# Mutations in a minibinder against a SoxZ domain

A tryptophan on a β-strand is the most distinctive residue of this site, which also takes in a neighbouring strand and an alanine-rich loop. The target was a sulphur oxidation protein SoxZ domain-containing protein from Burkholderiales bacterium RIFCSPHIGHO2_12_FULL_69_20. All structures and binding outcomes described here were computed, and none was measured.

Target sequence: MRTLIHGTDTLKRGVPGELRITLGHPMENGMRHDGYGNVVPRSIATRFECKLDGVLVLAADLYPAVAANPYIALWVRADGPGTLSFEWWGDWGFHHRETRAIQPT

Starting 74-residue minibinder: GNEPKEPLLRVTGPGKDGVRREISAHRMEDDSVEAEVNGKAFEVDAARFFDIARNGSLSDLYEFIVARLKELEQ

Modelled complex:
């Protein structure tokens, strides 16, 4: 699985709760050489979006300085049941989307 | 003057305090790092910025930038 998402099942109504998201992605910055001396082409995740019921919670643009397997901690406030979405884009057409139903207590 | 050379980060959303901000950072021609929060630009410690980018989370970078802004606003 390319993504680990934690914290969606512990949200409290009206209280900002922390979500911890890890994208399994090498984040190849285009400066590395392989064992044959060839430059490994750049391939990074370039954008992340988290939405709650279609409303943007957080957007990030990512650049080559970000290490492999980017880790995102963000805070969300939910006042009732809903659906979170987590979406990544990157070089070479990389695209990944996940959803989680939430039931803040 | 000293102009942006390379974008490093852009985040739109709330920090730990629940306040929504647009935050960005650029590496400048002189290799310093300039952060911007809602249009207000200021320098952050480049060594600390890259250490956090390498070893922490995007949230850690966000809060690092906000903490510096709050220090400057004292």
């Amino acid at each position: 699985m390319r993504t680990l998402i934690h914290g969606t099942d512990t949200l409290k109504r009206g209280v900002p709760g922390e979500l911890r998201i890890t994208l399994g992605h090498p984040m190849e910055n285009g400066m590395r050489h392989d064992g044959y001396g060839n430059v490994v082409p750049r391939s990074i995740a370039t954008r992340f979006e988290c939405k709650l019921d279609g409303v943007l919670v957080l957007a990030a643009d990512l650049y080559p300085a970000v290490a492999a397997n980017p880790y995102i901690a963000l805070w969300v406030r939910a006042d009732g049941p809903g659906t979170l979405s987590f979406e990544w884009w990157g070089d070479w057409g990389f695209h990944h989307r996940e959803t989680r139903a939430i039931q803040p207590t | 003057g000293n102009e942006p050379k390379e974008p490093l980060l852009r985040v739109t959303g709330p920090g730990k305090d629940g306040v929504r901000r647009e935050i960005s950072a650029h590496r400048m021609e002189d290799d310093s790092v300039e952060a911007e929060v809602n249009g207000k630009a200021f320098e952050v410690d480049a060594a600390r910025f890259f250490d956090i980018a390498r070893n922490g989370s995007l949230s850690d970078l966000y809060e690092f930038i906000v903490a510096r802004l709050k220090e400057l606003e004292q």

In the starting model, the binder's first strand paired with target A59 and D61, while the start of its second helix lay against target Y71 to W75. Each variant was made from, and compared with, the best design so far, called the working design.

## The first strand and the flanks of the site

Carrying P7L, the binder was predicted to bind much more weakly than the working design. Binder P7 had rested against target Y63, whereas the leucine variant could not be reliably placed on the target. Proline may have supplied both a ring suited to tyrosine and a useful backbone restraint.

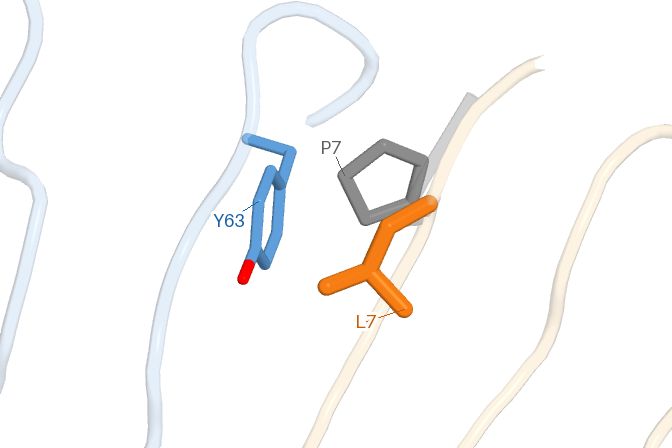
Binder mutation P7L beside target Y63, with the old side chain gray, the new one orange and target residues blue. The close-ups each come from a single predicted structure, whose polar contacts are dashed; the discussion ignores those that don't recur across predictions.

The L9R mutant looked like a large step backward in the predictions. Binder L9 had only grazed target D61 and Y63, yet with arginine no dependable binding arrangement emerged. A nearby aspartate was apparently not enough to make a positive charge useful here.

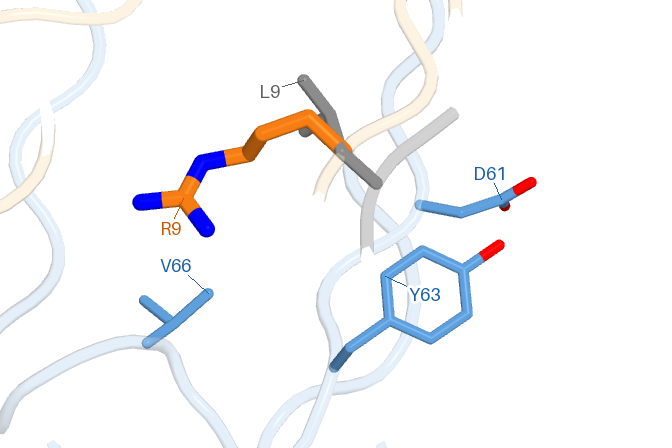
Binder mutation L9R with target D61, Y63 and V66.

In the modelled complex, P14W sharply reduced affinity. Binder P14 had lain at the fringe of target V57 and W75, and tryptophan made fuller contact with V57. However, binder R20 lost its hydrogen bond to the V57 backbone and binder S59 lost contact with W75, suggesting that the bulky ring displaced its surroundings.

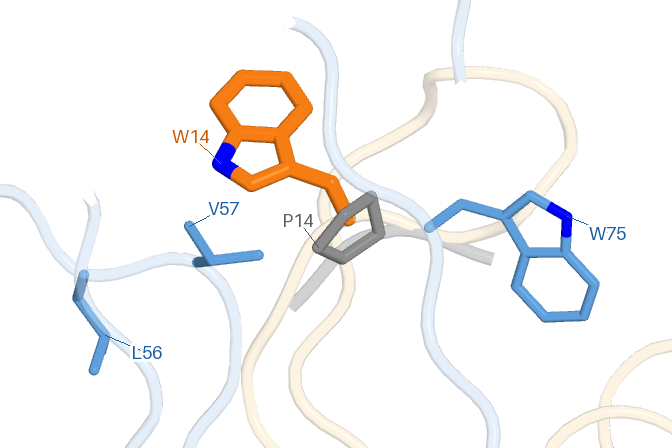
Binder mutation P14W with target L56, V57 and W75.

With F50D, predicted binding was far weaker. F50, in the binder's first helix, had brushed target A65, while aspartate made no lasting contact. Binder S59 gained a hydrogen bond to the target A73 backbone but lost contact with W75. Charge may be poorly tolerated in this nonpolar setting.

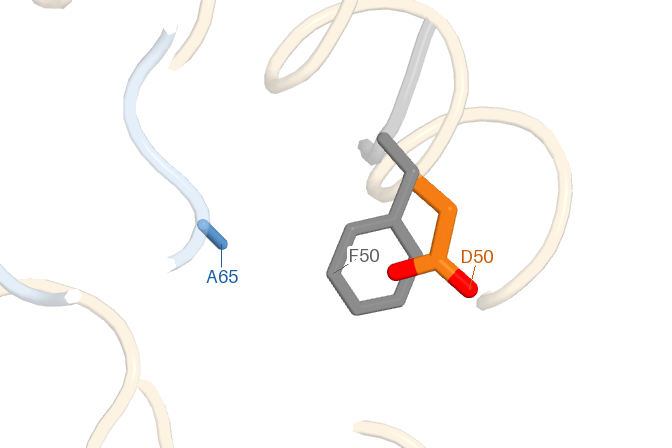
Binder mutation F50D beside target A65.

The K16Y mutant appeared to be a setback in computed binding. Both side chains at this binder loop position lay against target W75. The variant also gained a salt bridge from binder R10 to target D61 and the hydrogen bond from binder S59 to target A73, so the contacts did not explain the decline.

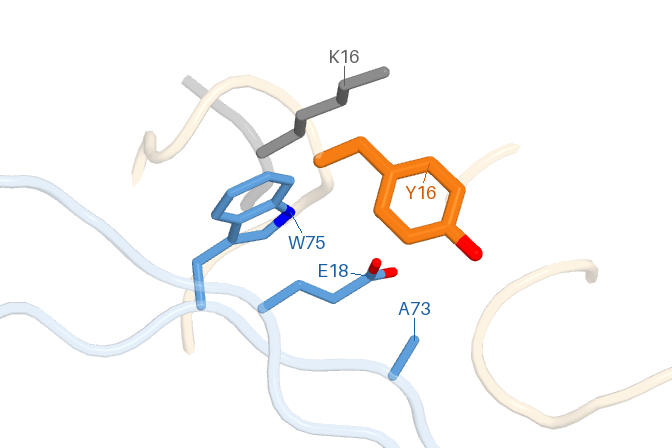
Binder mutation K16Y with target E18, A73 and W75.

## The loop before the second helix

For the complex, S57I was predicted to enhance affinity, and it entered the working design. Like serine, binder I57 contacted target Y71, but it offered the ring a larger nonpolar surface. New backbone hydrogen bonds joined binder A53 to target A67 and binder G56 to target Y71. Binder S59 also bonded to the target A73 backbone, while losing contact with W75. Isoleucine may thus have settled the whole loop against the target.

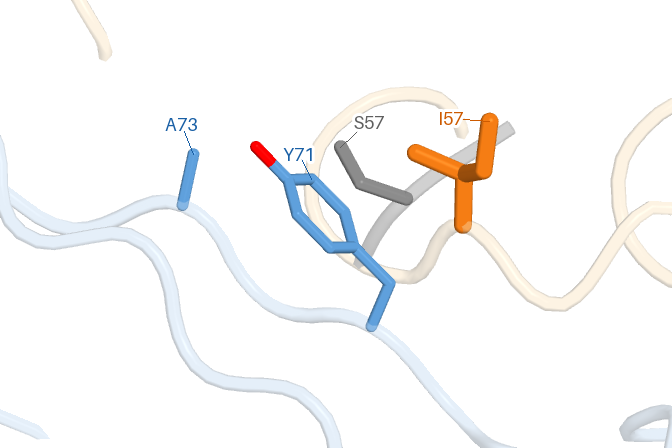
Binder mutation S57I with target Y71 and A73.

Carrying G56P as well, the binder was expected to bind more strongly, and this mutation was also kept. Binder G56 had contributed only its backbone hydrogen bond to target Y71. Proline retained that bond and nestled against target V66, A67, A68, N69 and P70. Its ring probably filled the bend of the target loop while stiffening the binder's own.

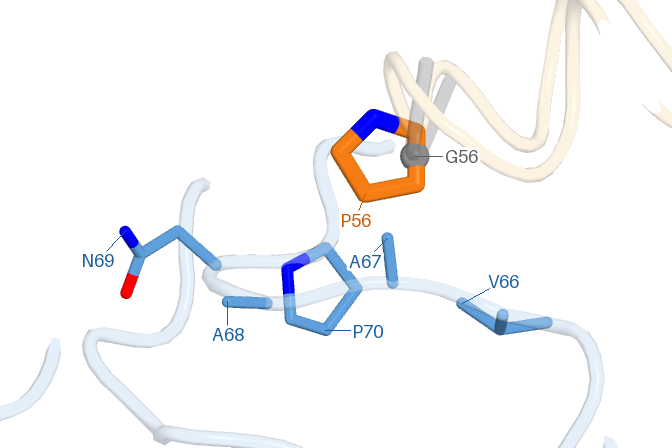
Binder mutation G56P with the target loop from V66 to P70.

## The strand pairing at target D61

The R10Y mutant looked about even with the working design in predicted binding and was not adopted. Binder R10 by now formed a salt bridge with target D61, alongside a backbone hydrogen bond and close packing. Tyrosine preserved everything but the salt bridge, and new contact between binder T12 and target A59 may have compensated.

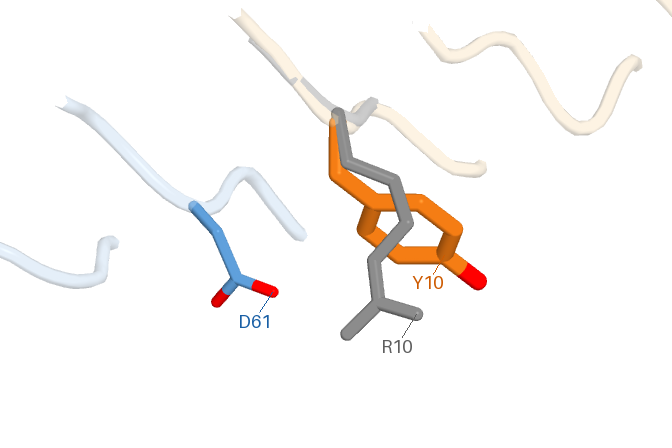
Binder mutation R10Y beside target D61.

In the modelled complex, R10L lowered affinity. Leucine likewise kept the backbone bond and packing with target D61 and gave up the salt bridge, but nothing was gained elsewhere. Since tyrosine had managed without the bridge, a wholly nonpolar side chain may simply have been a poor neighbour for aspartate.

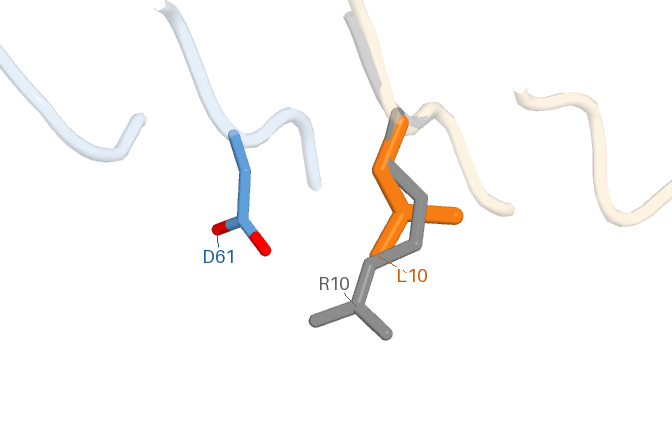
Binder mutation R10L beside target D61.

## The target loop and the edges of the interface

With P56Q, the binder was predicted to be much weaker. Glutamine kept the backbone bond to target Y71, touched A67 and A68, and added a hydrogen bond to the A68 backbone. It gave up proline's contacts with target V66, N69 and P70, and binder A53 lost its bond to target A67. Shape and rigidity seemed to matter more here than an added polar interaction.

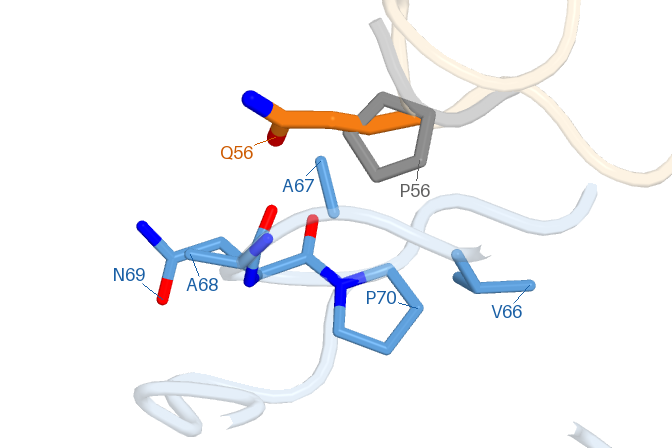
Binder mutation P56Q with the target loop from V66 to P70.

The A53E mutant came out far behind in computed binding. The backbone hydrogen bond from binder position 53 to target A67 disappeared, and glutamate merely skimmed target A65 and A67. Binder F50 lost contact with A65, and binder P56 with A68 and N69, although binder R10 now reached target Y63. The charge probably disrupted seating against this largely nonpolar loop.

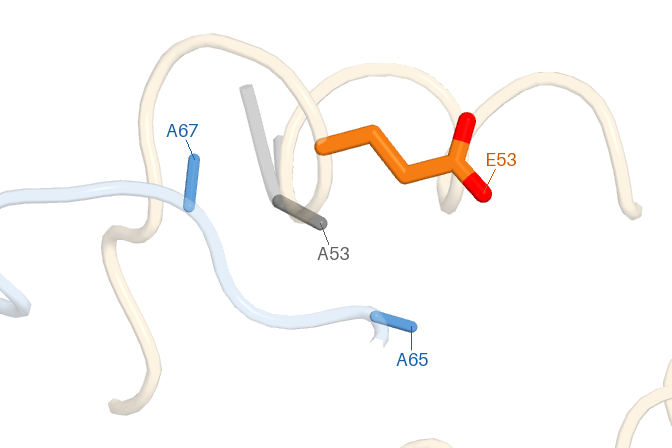
Binder mutation A53E with target A65 and A67, the old binder superimposed on the new pose.

For the complex, G15A was predicted to cause a large loss of affinity. Binder G15 had made only marginal contact with target W75, but the alanine variant had no reliable bound position. The end of the strand may need glycine's backbone freedom or lack room for a methyl group.

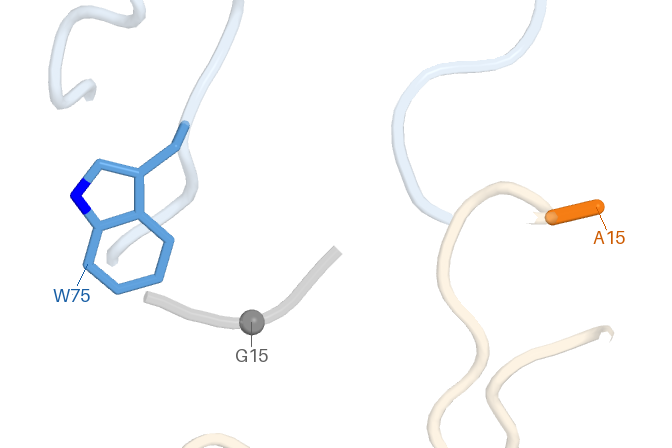
Binder mutation G15A near target W75, the variant superimposed on the earlier design's pose.

Carrying L58F, the binder was expected to bind far less well. Binder L58 had fitted against target L62, V66 and I72 and formed a backbone bond with Y71. Phenylalanine retained only the L62 and I72 contacts. Binder F50, A53 and P56 also lost interactions with target A65, A67 and A68, respectively, as though the larger ring had pried the surfaces apart.

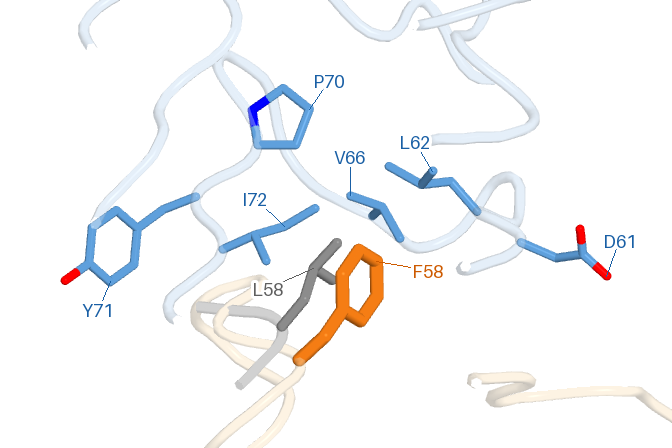
Binder mutation L58F with target L62, V66, Y71, I72 and their neighbours.

The L9S mutant looked like a major setback in the predictions. Serine, like leucine, only grazed target D61 and Y63, so the contacts offered no explanation. With arginine also unfavorable, binder L9 may have been needed as nonpolar support for the binder's fold.

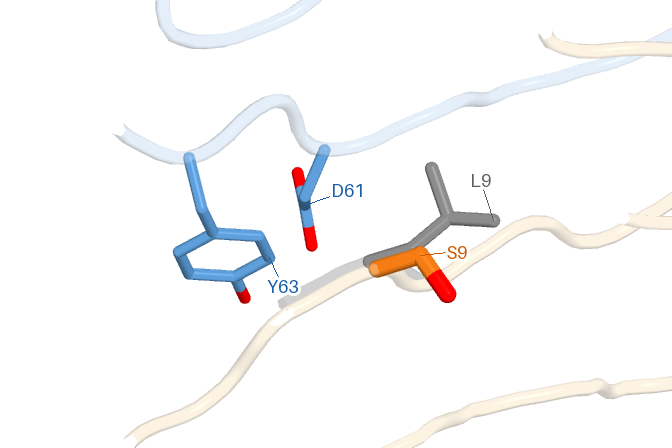
Binder mutation L9S with target D61 and Y63.

In the modelled complex, E63L greatly reduced affinity. E63, in the binder's second helix, had glancing contact with target W75, and leucine had no persistent contact with the target. So small a change at the interface did not account for the size of the loss.

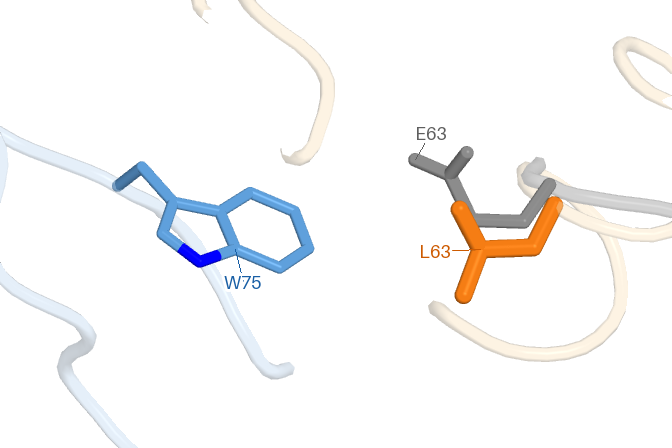
Binder mutation E63L near target W75.

## Side chains along the target strands and loop

With R10K, predicted binding was essentially unchanged, and arginine was retained. Lysine preserved the backbone bond and packing with target D61 but formed no salt bridge. Together with the tyrosine and leucine variants, this suggested that a side chain with a polar end sufficed.

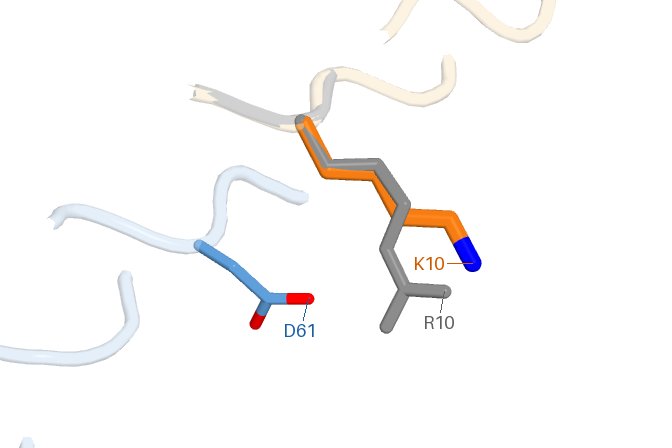
Binder mutation R10K beside target D61.

The A53L mutant appeared to be a draw in computed binding, so alanine stayed. Leucine kept the backbone bond to target A67 and added contact with target A65 and V66, while binder F50 lost its contact with A65. The comparison with glutamate suggested that the position tolerated nonpolar bulk better than negative charge.

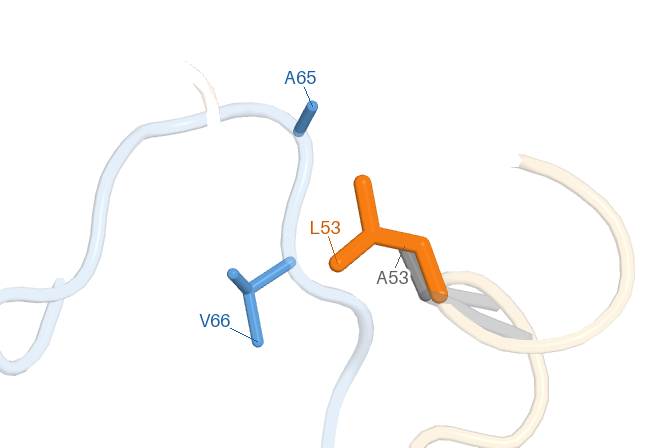
Binder mutation A53L with target A65 and V66.

For the complex, S59T was predicted to reduce affinity, and serine was kept. Both residues at binder position 59 touched target A73 and hydrogen-bonded to its backbone, and threonine also reached target W75. The contacts did not explain the loss, though branching may have been awkward at the start of the helix.

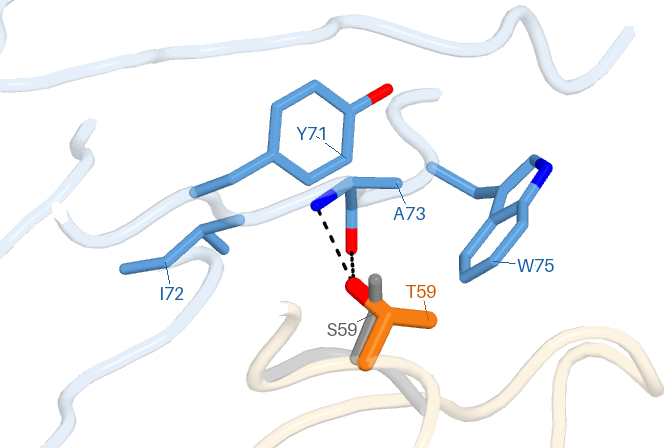
Binder mutation S59T with target Y71, I72, A73 and W75.

## The final design

The best design overall combined S57I and G56P. It had a confidently modelled interface and was predicted to bind far better than the starting design.

Final sequence: GNEPKEPLLRVTGPGKDGVRREISAHRMEDDSVEAEVNGKAFEVDAARFFDIARNPILSDLYEFIVARLKELEQ

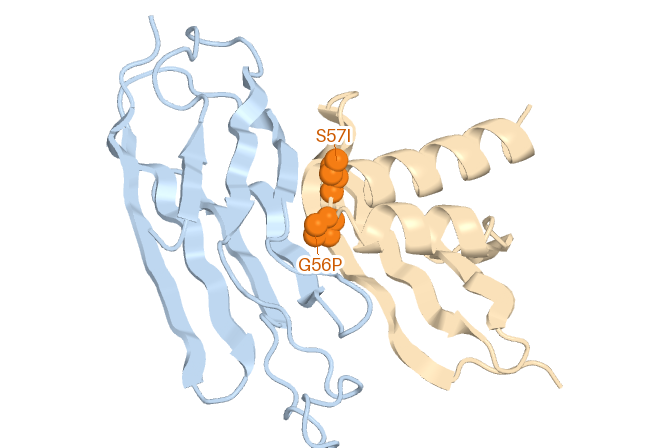
The whole final complex, with the target pale blue, the binder pale orange and side chains that differ from the start as orange spheres.

## What the target wants from a binder

The predictions favored a closely fitting segment at binder positions 56 to 59. Proline at 56 filled the target loop from V66 to P70, isoleucine at 57 lay against target Y71, leucine at 58 met target L62, V66 and I72, and serine at 59 bonded to the target A73 backbone. Beside this segment, the models preferred phenylalanine at binder position 50 and a nonpolar residue at 53, whose backbone bonded to target A67.

Along the other edge, binder positions 10 and 12 paired with the backbone of target D61 and A59, and arginine, lysine and tyrosine served about equally at 10. The predictions also favored keeping binder P7 against target Y63 and binder K16 against target W75, along with binder L9, P14, G15 and E63, despite their slight contacts.

The models disfavored negative charge at binder positions 50 and 53, large aromatic rings at 14 and 58, and leucine at 10. An added contact or hydrogen bond was no assurance of stronger predicted binding, particularly when neighbouring interactions were lost.